# A minibinder for an Oxalobacteraceae VPLPA-CTERM protein

The starting design is a 65-residue, three-helix minibinder that lies across the strands and neighbouring loops of its target, a VPLPA-CTERM protein sorting domain-containing protein from Oxalobacteraceae.

Target sequence: MKKLFCAALLAASFASAAQAEVYNFSYTFGGNGLVIDGSMNGTLHGDLLDDISDVKINFNGNAFSGTLYQAAWNEQTNNWDNTLGAVVSTNAAKNNFVFVDASEPANFHNNYFYFTNNSSIGSEVFAVSYSRGDIALDNPANAHGGWSLAVSPVPEPAGGAMLLAGLGLMGVLARRRRM

Starting design: GFEAFIERWKQHATQFSLDEYRNIYEYHKSLVGMFDPDVDVDLMDRKFEELIEYAKEKYREAAAQ

Modelled complex:
């Protein structure tokens, strides 16, 4: 009884343990074919990514610089609001974010990428790289089809791979039955 | 400077609709206020309206082709 309860409790604990992962994301602009791609750390709860950090963005092959400022659009104030940070989702219709890089803050020549939904300003996906002169915009009708957010594969340790191969071989030998 | 920024956007003058330009501008203006809080917002608004008039001219030129 106690051993079964402890085993069930441990299994439930492992099953319920949230882990931060590296997520890869991309967005392909329908208008001009330019691509946003990158990665971020976060913990997925349902379809929302929490505790976002270490955001890296490339726009048309040009990397955004430094630690990125992150915010969500606040409809009540009509301003970007960083108190809750970016809202990033596996469901593109829930995205509400801007990421701004550390380049050239004087005269605000910073590179940035935003994705908005349900905004009175207008729901859009937009990116600009002032250093490259790249700019892209999608309207809401096209925005959701271009978005991808998925966990980055974790490489298996070499020893673990050899163990799995060994166990697989034992399984094959065990299944070889004759007469 | 700010004049160089406006000239950069003019390179894309017919790429987006006028409403799209206004939306981009509103999102951009909010960021400028956070990253450059001493910016003259009235000057920004005037320069943006100049950009809109420039874009209208370029659309008319393209339509006359």
């Amino acid at each position: 009884m106690k051993k079964l309860f402890c085993a069930a409790l441990l299994a439930a604990s492992f099953a319920s343990a949230a882990q931060a992962e590296v997520y890869n994301f991309s967005y392909t602009f329908g208008g001009n074919g330019l691509v946003i791609d990158g990665s971020m750390n976060g913990t997925l709860h349902g379809d929302l990514l929490d505790d976002i950090s270490d955001v890296k963005i490339n726009f048309n092959g040009n990397a955004f610089s430094g630690t990125l400022y992150q915010a969500a659009w606040n409809e009540q104030t009509n301003n970007w609001d960083n108190t809750l940070g970016a809202v990033v989702s596996t469901n593109a219709a829930k995205n509400n974010f801007v990421f701004v890089d550390a380049s050239e803050p004087a005269n605000f020549h910073n590179n940035y990428f935003y994705f908005t939904n349900n905004s009175s300003i207008g729901s859009e996906v937009f990116a600009v790289s002032y250093s490259r002169g790249d700019i892209a915009l999608d309207n809401p009708a096209n925005a959701h089809g271009g978005w991808s957010l998925a966990v980055s594969p974790v490489p298996e340790p070499a020893g673990g791979a050899m163990l799995l191969a060994g166990l697989g071989l034992m399984g094959v030998l065990a299944r070889r039955r004759r007469m | 400077g700010f004049e160089a920024f406006i000239e950069r956007w003019k390179q894309h003058a017919t790429q987006f609709s006028l409403d799209e330009y206004r939306n981009i501008y509103e999102y951009h203006k909010s960021l400028v206020g956070m990253f450059d809080p001493d910016v003259d917002v009235d000057l920004m608004d005037r320069k943006f309206e100049e950009l809109i008039e420039y874009a209208k001219e370029k659309y008319r030129e393209a339509a006359a082709q």

Every structure and outcome here reflects a computed view of the interface rather than a laboratory measurement.

Binder helix 2 makes most of the contact. Its Tyr27 sits among target Trp73, Trp80, Tyr114, Thr116 and Ile121, while its Leu31, Met34 and Phe35 cover a hydrophobic surface that includes target Tyr69, Val100 and Phe108. Helix 1 and the following loop run along target Tyr130, Gly133, Ile135 and Leu137. Helix 3 lies outside the interface.

## Round 1: L51F

In the L51F variant, predicted recognition of the target is better. Neither leucine nor phenylalanine at this helix 3 position keeps contact with the target, although binder Gly1 gains a backbone hydrogen bond to target Asn107. The larger ring may alter the binder's own packing, but the local contacts do not explain the gain. L51F is carried forward.

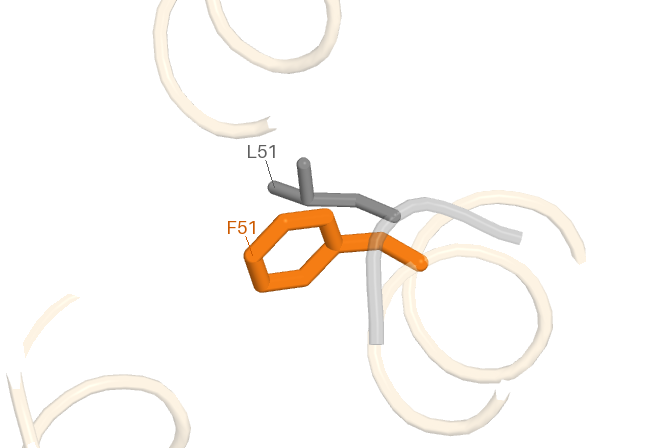
L51F, with the old side chain gray and the new one orange; target residues, blue in close-ups, are too distant to appear here. Only one of the repeated predictions is pictured each time, with dashes for its possible hydrogen bonds; the text follows the consensus of the predictions, so the two can differ.

## Round 2: R8L

Modelled binding improves after R8L. In helix 1, arginine hydrogen bonds to the backbone of target Tyr130 and rests on Gly133; leucine lies against both. A compact nonpolar side chain plausibly suits this patch better than a long charged one. Elsewhere, binder Phe35 gains contact with target Ala102, and the bond to target Asn107 disappears. R8L joins the running best.

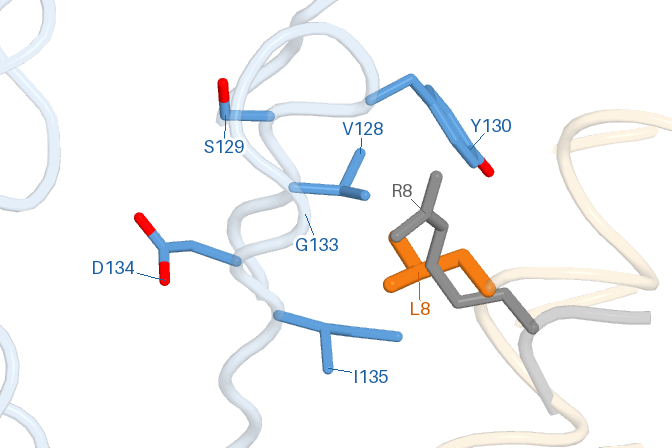
R8L beside target Val128, Tyr130, Gly133 and Ile135.

## Round 3: Y27P

With Y27P, predicted affinity matches that of the running best. Proline gives up the tyrosine's hydrogen bonds to target Thr116, Ser119 and Gly122 and its contact with Trp73. It still meets target Trp80, Tyr114 and Ile121, and the backbone bond to Trp80 survives. Since proline also tends to disrupt helices, the contacts leave this tolerance unexplained. Tyr27 stays.

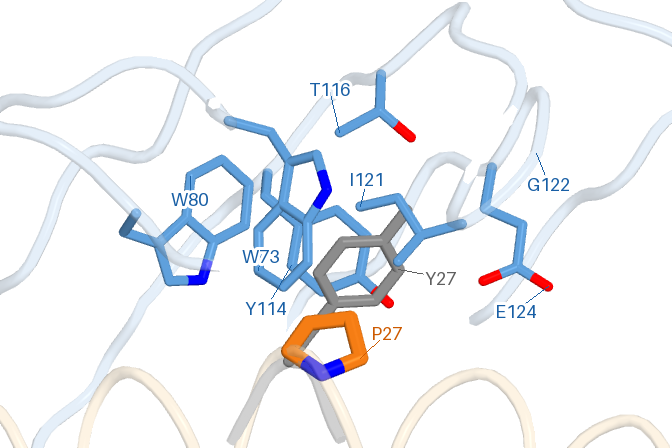
Y27P among target Trp73, Trp80, Tyr114, Thr116 and Ile121.

## Round 4: N23R

The prediction for N23R is little effect on binding. On helix 2, asparagine touches target Ile121 and hydrogen bonds to Glu124. Arginine keeps the first contact and turns the second into a salt bridge, whose benefit may be offset by the cost of ordering and desolvating a long side chain. The running best is unchanged.

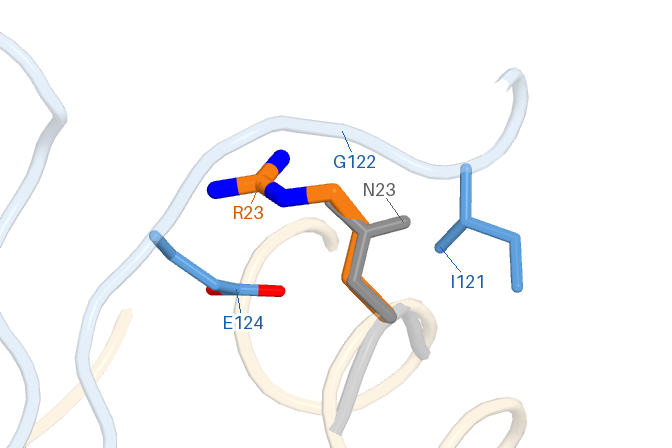
N23R near target Ile121, Gly122 and Glu124.

## Round 5: E20F, H28V and D36V

This variant's affinity is estimated to be far lower than that of the running best. Beforehand, binder Glu20 rests on target Leu137, binder His28 hydrogen bonds to target Tyr112, and the binder's loop residue Asp36 grazes target Phe108. The variant cannot be placed reliably on the target, so its contacts are unknown. All three replacements exchange polar groups for hydrophobic ones, but none can be blamed individually, and none is kept.

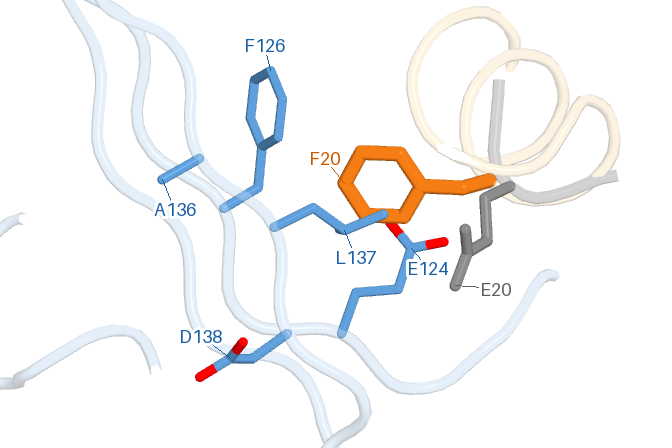
E20F, with the variant laid onto the earlier design's pose, near target Glu124, Phe126 and Leu137.

## Round 6: H12Y, L31W and M34Y

Computed recognition is far poorer with H12Y, L31W and M34Y. Binder Tyr12 retains target Ile135 and adds a hydrogen bond to the Gly133 backbone. On helix 2, Trp31 loses target Val98 and reaches Asn110, while Tyr34 keeps target Tyr69 but loses Trp80. Crowding of the hydrophobic surface by larger rings is a reasonable inference, though the effects are not separated. The set is dropped.

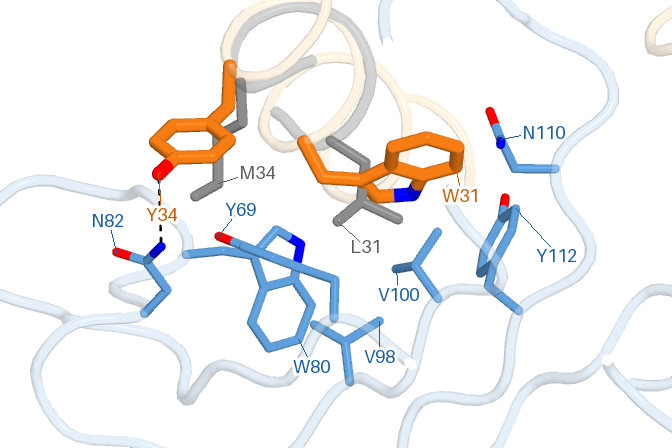
L31W and M34Y against target Tyr69, Trp80, Val98, Val100, Asn110 and Tyr112.

## Round 7: L31V

Predicted binding remains comparable after L31V. Valine holds on to target Val100 and Tyr112 but no longer reaches Trp80 or Val98. A smaller aliphatic residue apparently covers enough of this surface, though it offers no advantage, and the binder keeps Leu31.

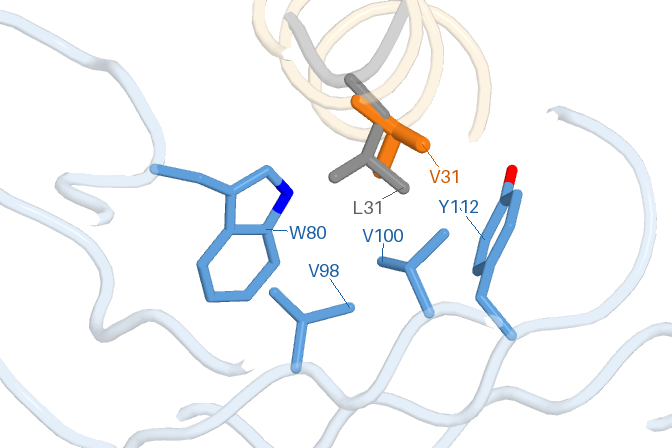
L31V facing target Trp80, Val98, Val100 and Tyr112.

## Round 8: Y27K

Y27K leaves modelled affinity level with the running best. Lysine lies along target Trp73, Trp80, Tyr114 and Thr116 and forms a salt bridge with Glu124, while the tyrosine's side-chain hydrogen bonds are lost. Like proline, it preserves the backbone bond to target Trp80 and contact with Trp80 and Tyr114, which may matter more than the ring itself. It is not adopted.

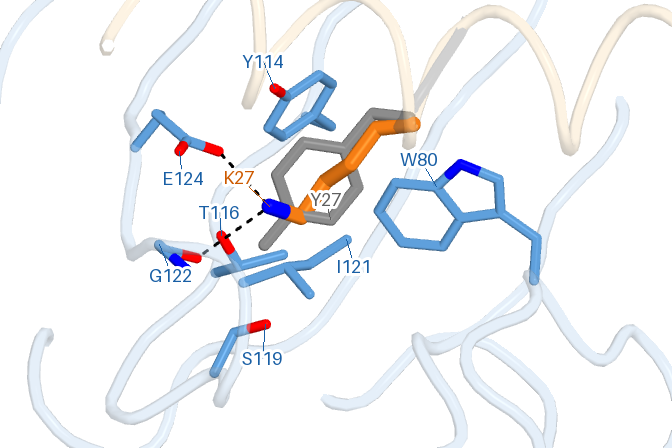
Y27K among target Trp80, Tyr114, Thr116 and Glu124.

## Round 9: W9L, G33K and Y59K

Together, W9L, G33K and Y59K are predicted to enhance binding. Binder Trp9 brushes target Tyr130 and Ile135, whereas leucine brushes only Ile135. Binder Lys33 just reaches target Asn79, and position 59 in helix 3 has no lasting contact either way.

Elsewhere, binder Gly1 regains its backbone bond to target Asn107, and binder Ala4 settles on target Tyr130. Helix 1 may be seating better, but no single replacement can take the credit. All three enter the running best.

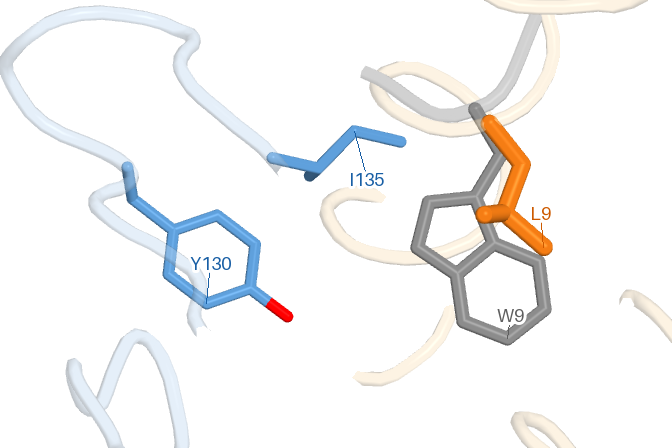
W9L near target Tyr130 and Ile135.

## Round 10: A4M, L8V and H12D

Estimated affinity for this helix 1 variant is close to that of the running best. Binder Met4 meets target His109 and Tyr130 as alanine does, and Val8 keeps the leucine's partners. Asp12 loses the histidine's contact with target Ile135 and its hydrogen bond to the Gly133 backbone. Binder Gln11 now bonds to that backbone, perhaps compensating. The replacements are not retained.

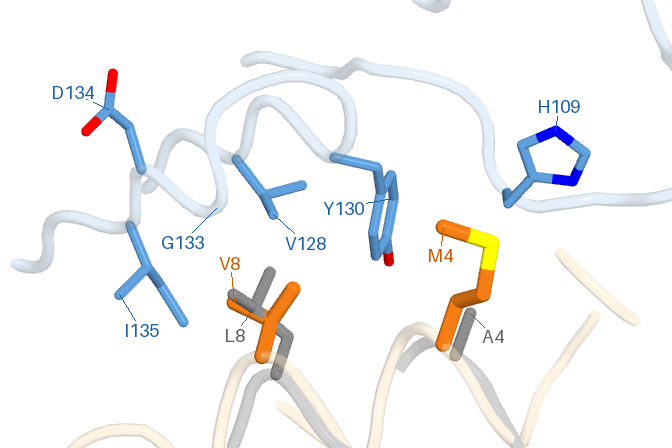
L8V and A4M beside target His109, Tyr130, Gly133 and Ile135.

## Round 11: I24K, S30N and F35Y

In this helix 2 variant, predicted recognition is far poorer. Binder Lys24 stays on target Phe126 and Leu137, adding a hydrogen bond to Tyr114 and a salt bridge to Glu124. Binder Asn30 loses the serine's hold on target Trp73, Asn79 and Trp80. Binder Tyr35 leaves target Tyr69, Val100 and Phe108, touching only Pro105 and Ala106.

Binder Asn23 also parts from target Glu124, and binder Tyr27 loses its hydrogen bond to target Thr116. The new polar contacts apparently cannot repay losses spread along the helix, whichever replacement causes them. The running best stands.

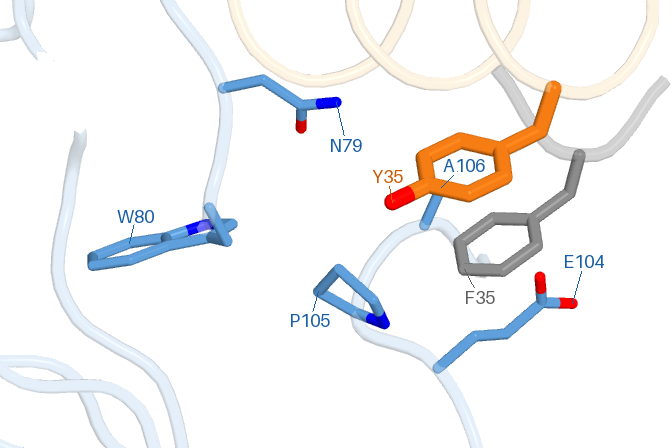
F35Y, with the old binder laid onto the new pose, near target Trp80, Pro105 and Ala106.

## Round 12: F16K

Computed binding is about the same after F16K. In the loop after helix 1, phenylalanine covers target Ile135, Ala136 and Leu137. Lysine keeps Leu137, bonds to the backbone of target Asp138 and pairs with Glu124. However, binder Glu20 and Ile24 lose target Leu137, and Glu20 sits near the like charge of target Glu124. Gains and losses may cancel, and Phe16 remains.

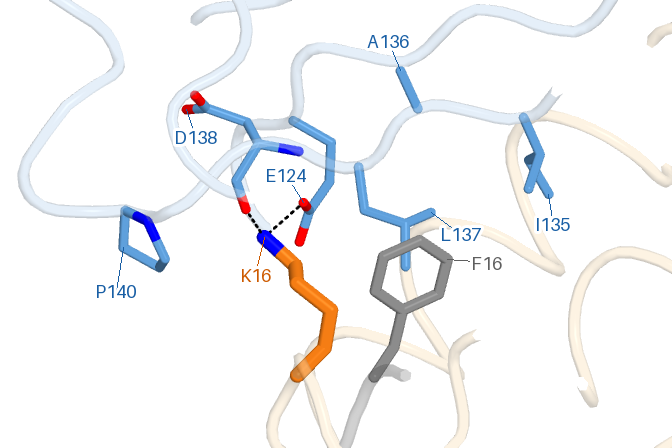
F16K near target Glu124, Ile135, Leu137 and Asp138.

## Round 13: A4S, L8V and K33R

With A4S, L8V and K33R, expected affinity matches the running best. Binder Ser4 adds a hydrogen bond to target His109, Val8 still meets target Tyr130, Gly133 and Ile135, and Arg33 skims target Asn79 as lysine does. The added bond may merely replace one to water. None is carried forward.

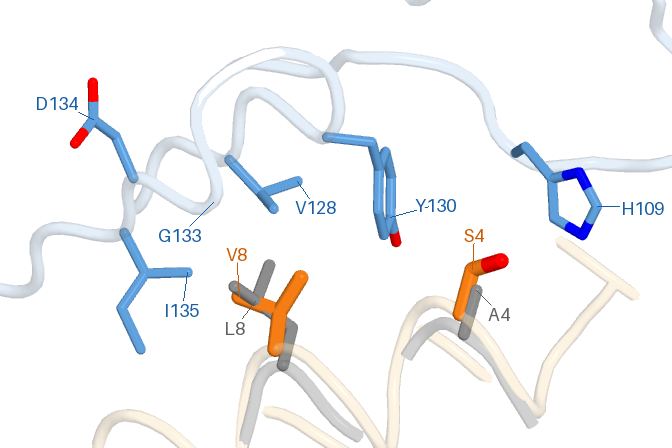
L8V and A4S beside target His109, Tyr130, Gly133 and Ile135.

## Round 14: L9F

L9F is predicted to make little difference to binding. This helix 1 position trades a glancing contact with target Ile135 for an equally faint one with Phe126, so the ring probably sits too far out to add useful packing. Leu9 stays.

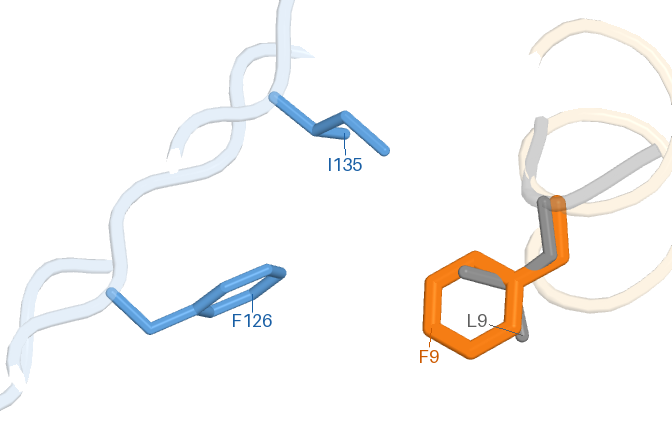
L9F near target Phe126 and Ile135.

## Round 15: V32L

The V32L variant's estimated affinity is close to that of the running best. Valine and leucine on helix 2 both lean on target Phe108 alone, suggesting that valine already supplies the useful hydrophobic contact. The binder keeps Val32.

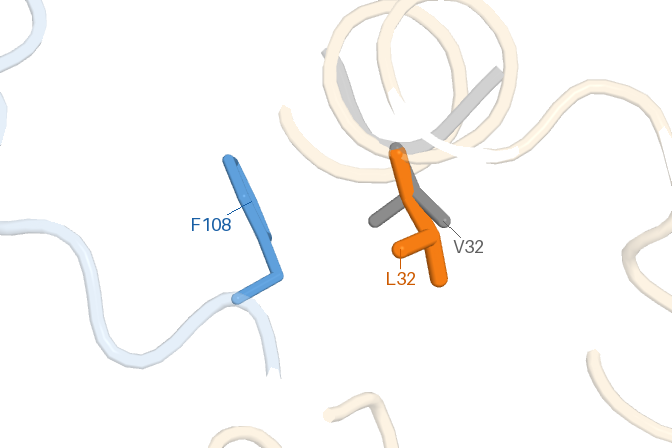
V32L beside target Phe108.

## Round 16: H28Y

Modelled recognition is intact in the H28Y variant. Histidine rests against target Phe108 and hydrogen bonds to Tyr112. Tyrosine reverses those roles, resting against Tyr112 and bonding to the Phe108 backbone. Either polar ring seems to suit this site, and His28 is retained.

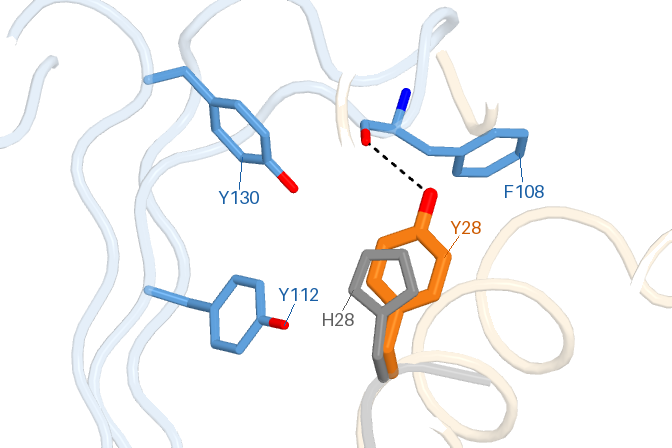
H28Y with target Phe108, Tyr112 and Tyr130.

## Round 17: V32M

Predicted binding remains comparable after V32M. Methionine, like valine and leucine, finds only target Phe108, while binder Met34 loses contact with target Tyr69. Extra length again appears to buy nothing, and the replacement is set aside.

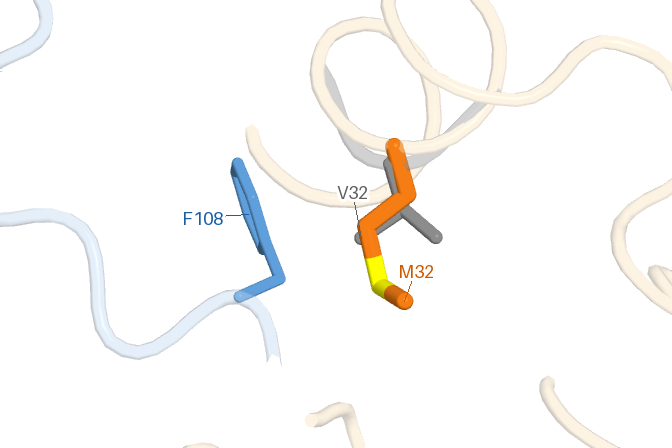
V32M beside target Phe108.

## Round 18: N23R

On a running best that now includes W9L, G33K and Y59K, N23R again leaves computed affinity about level. Arginine keeps contact with target Ile121 and Glu124 and converts the hydrogen bond with Glu124 to a salt bridge. A neutral donor seems sufficient, so Asn23 stays.

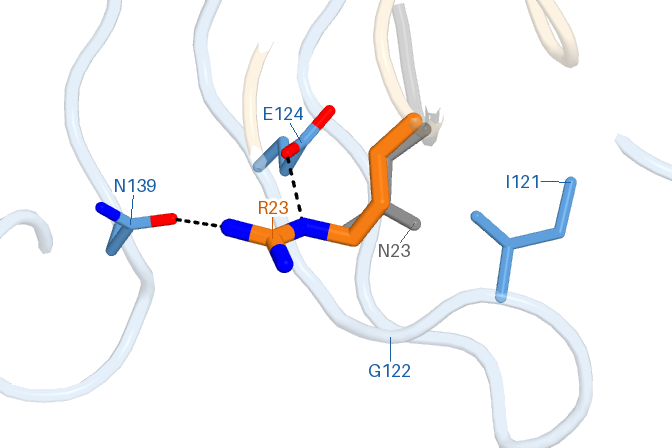
N23R near target Ile121, Glu124 and Asn139.

## The design with R8L, W9L, G33K, L51F and Y59K

The overall best is the round 9 design, which ranks far above the start in predicted binding and has a confidently modelled interface.

Final sequence: GFEAFIELLKQHATQFSLDEYRNIYEYHKSLVKMFDPDVDVDLMDRKFEEFIEYAKEKKREAAAQ

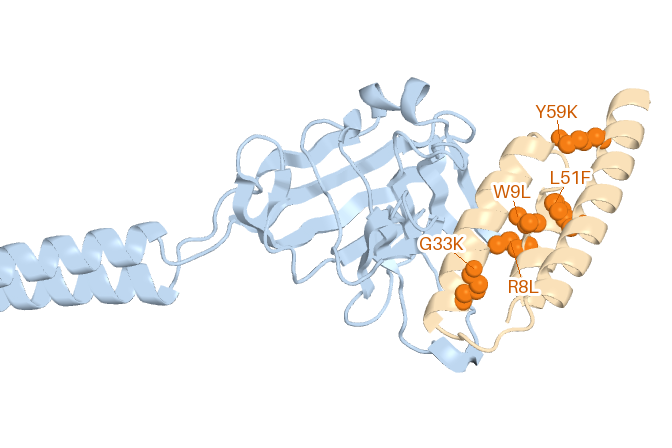
The final complex, with the target pale blue, the binder pale orange and side chains that differ from the start as orange spheres.

## What the target wants from a binder

The predictions favor a helix that lays moderately sized hydrophobic side chains across the target's strands. Binder Leu31, Met34 and Phe35 cover the surface around target Tyr69, Trp80, Val100 and Phe108, and binder Ile24 covers target Phe126 and Leu137. Valine also serves at 31, and valine, leucine or methionine at 32. Around these, the favored binder has a hydrogen bond donor at 23 for target Glu124, a polar ring at 28 for target Tyr112, and a small serine at 30 for target Asn79 and Trp80. Binder Tyr27 makes extensive contacts, yet lysine and proline are tolerated, both preserving the backbone bond to target Trp80.

On helix 1, the predictions prefer leucine to arginine at position 8, against target Tyr130 and Gly133, with valine tolerated in combinations. Positions with little or no target contact also deserve attention, since the other retained replacements lie there.

The combinations to avoid are E20F/H28V/D36V, which removes polar groups, H12Y/L31W/M34Y, which adds bulk, and I24K/S30N/F35Y, which disturbs contacts along helix 2. Each is predicted to bind far worse as a set, with individual contributions unresolved. No variant that adds a salt bridge to target Glu124, whether from binder position 16, 23, 24 or 27, improves predicted binding.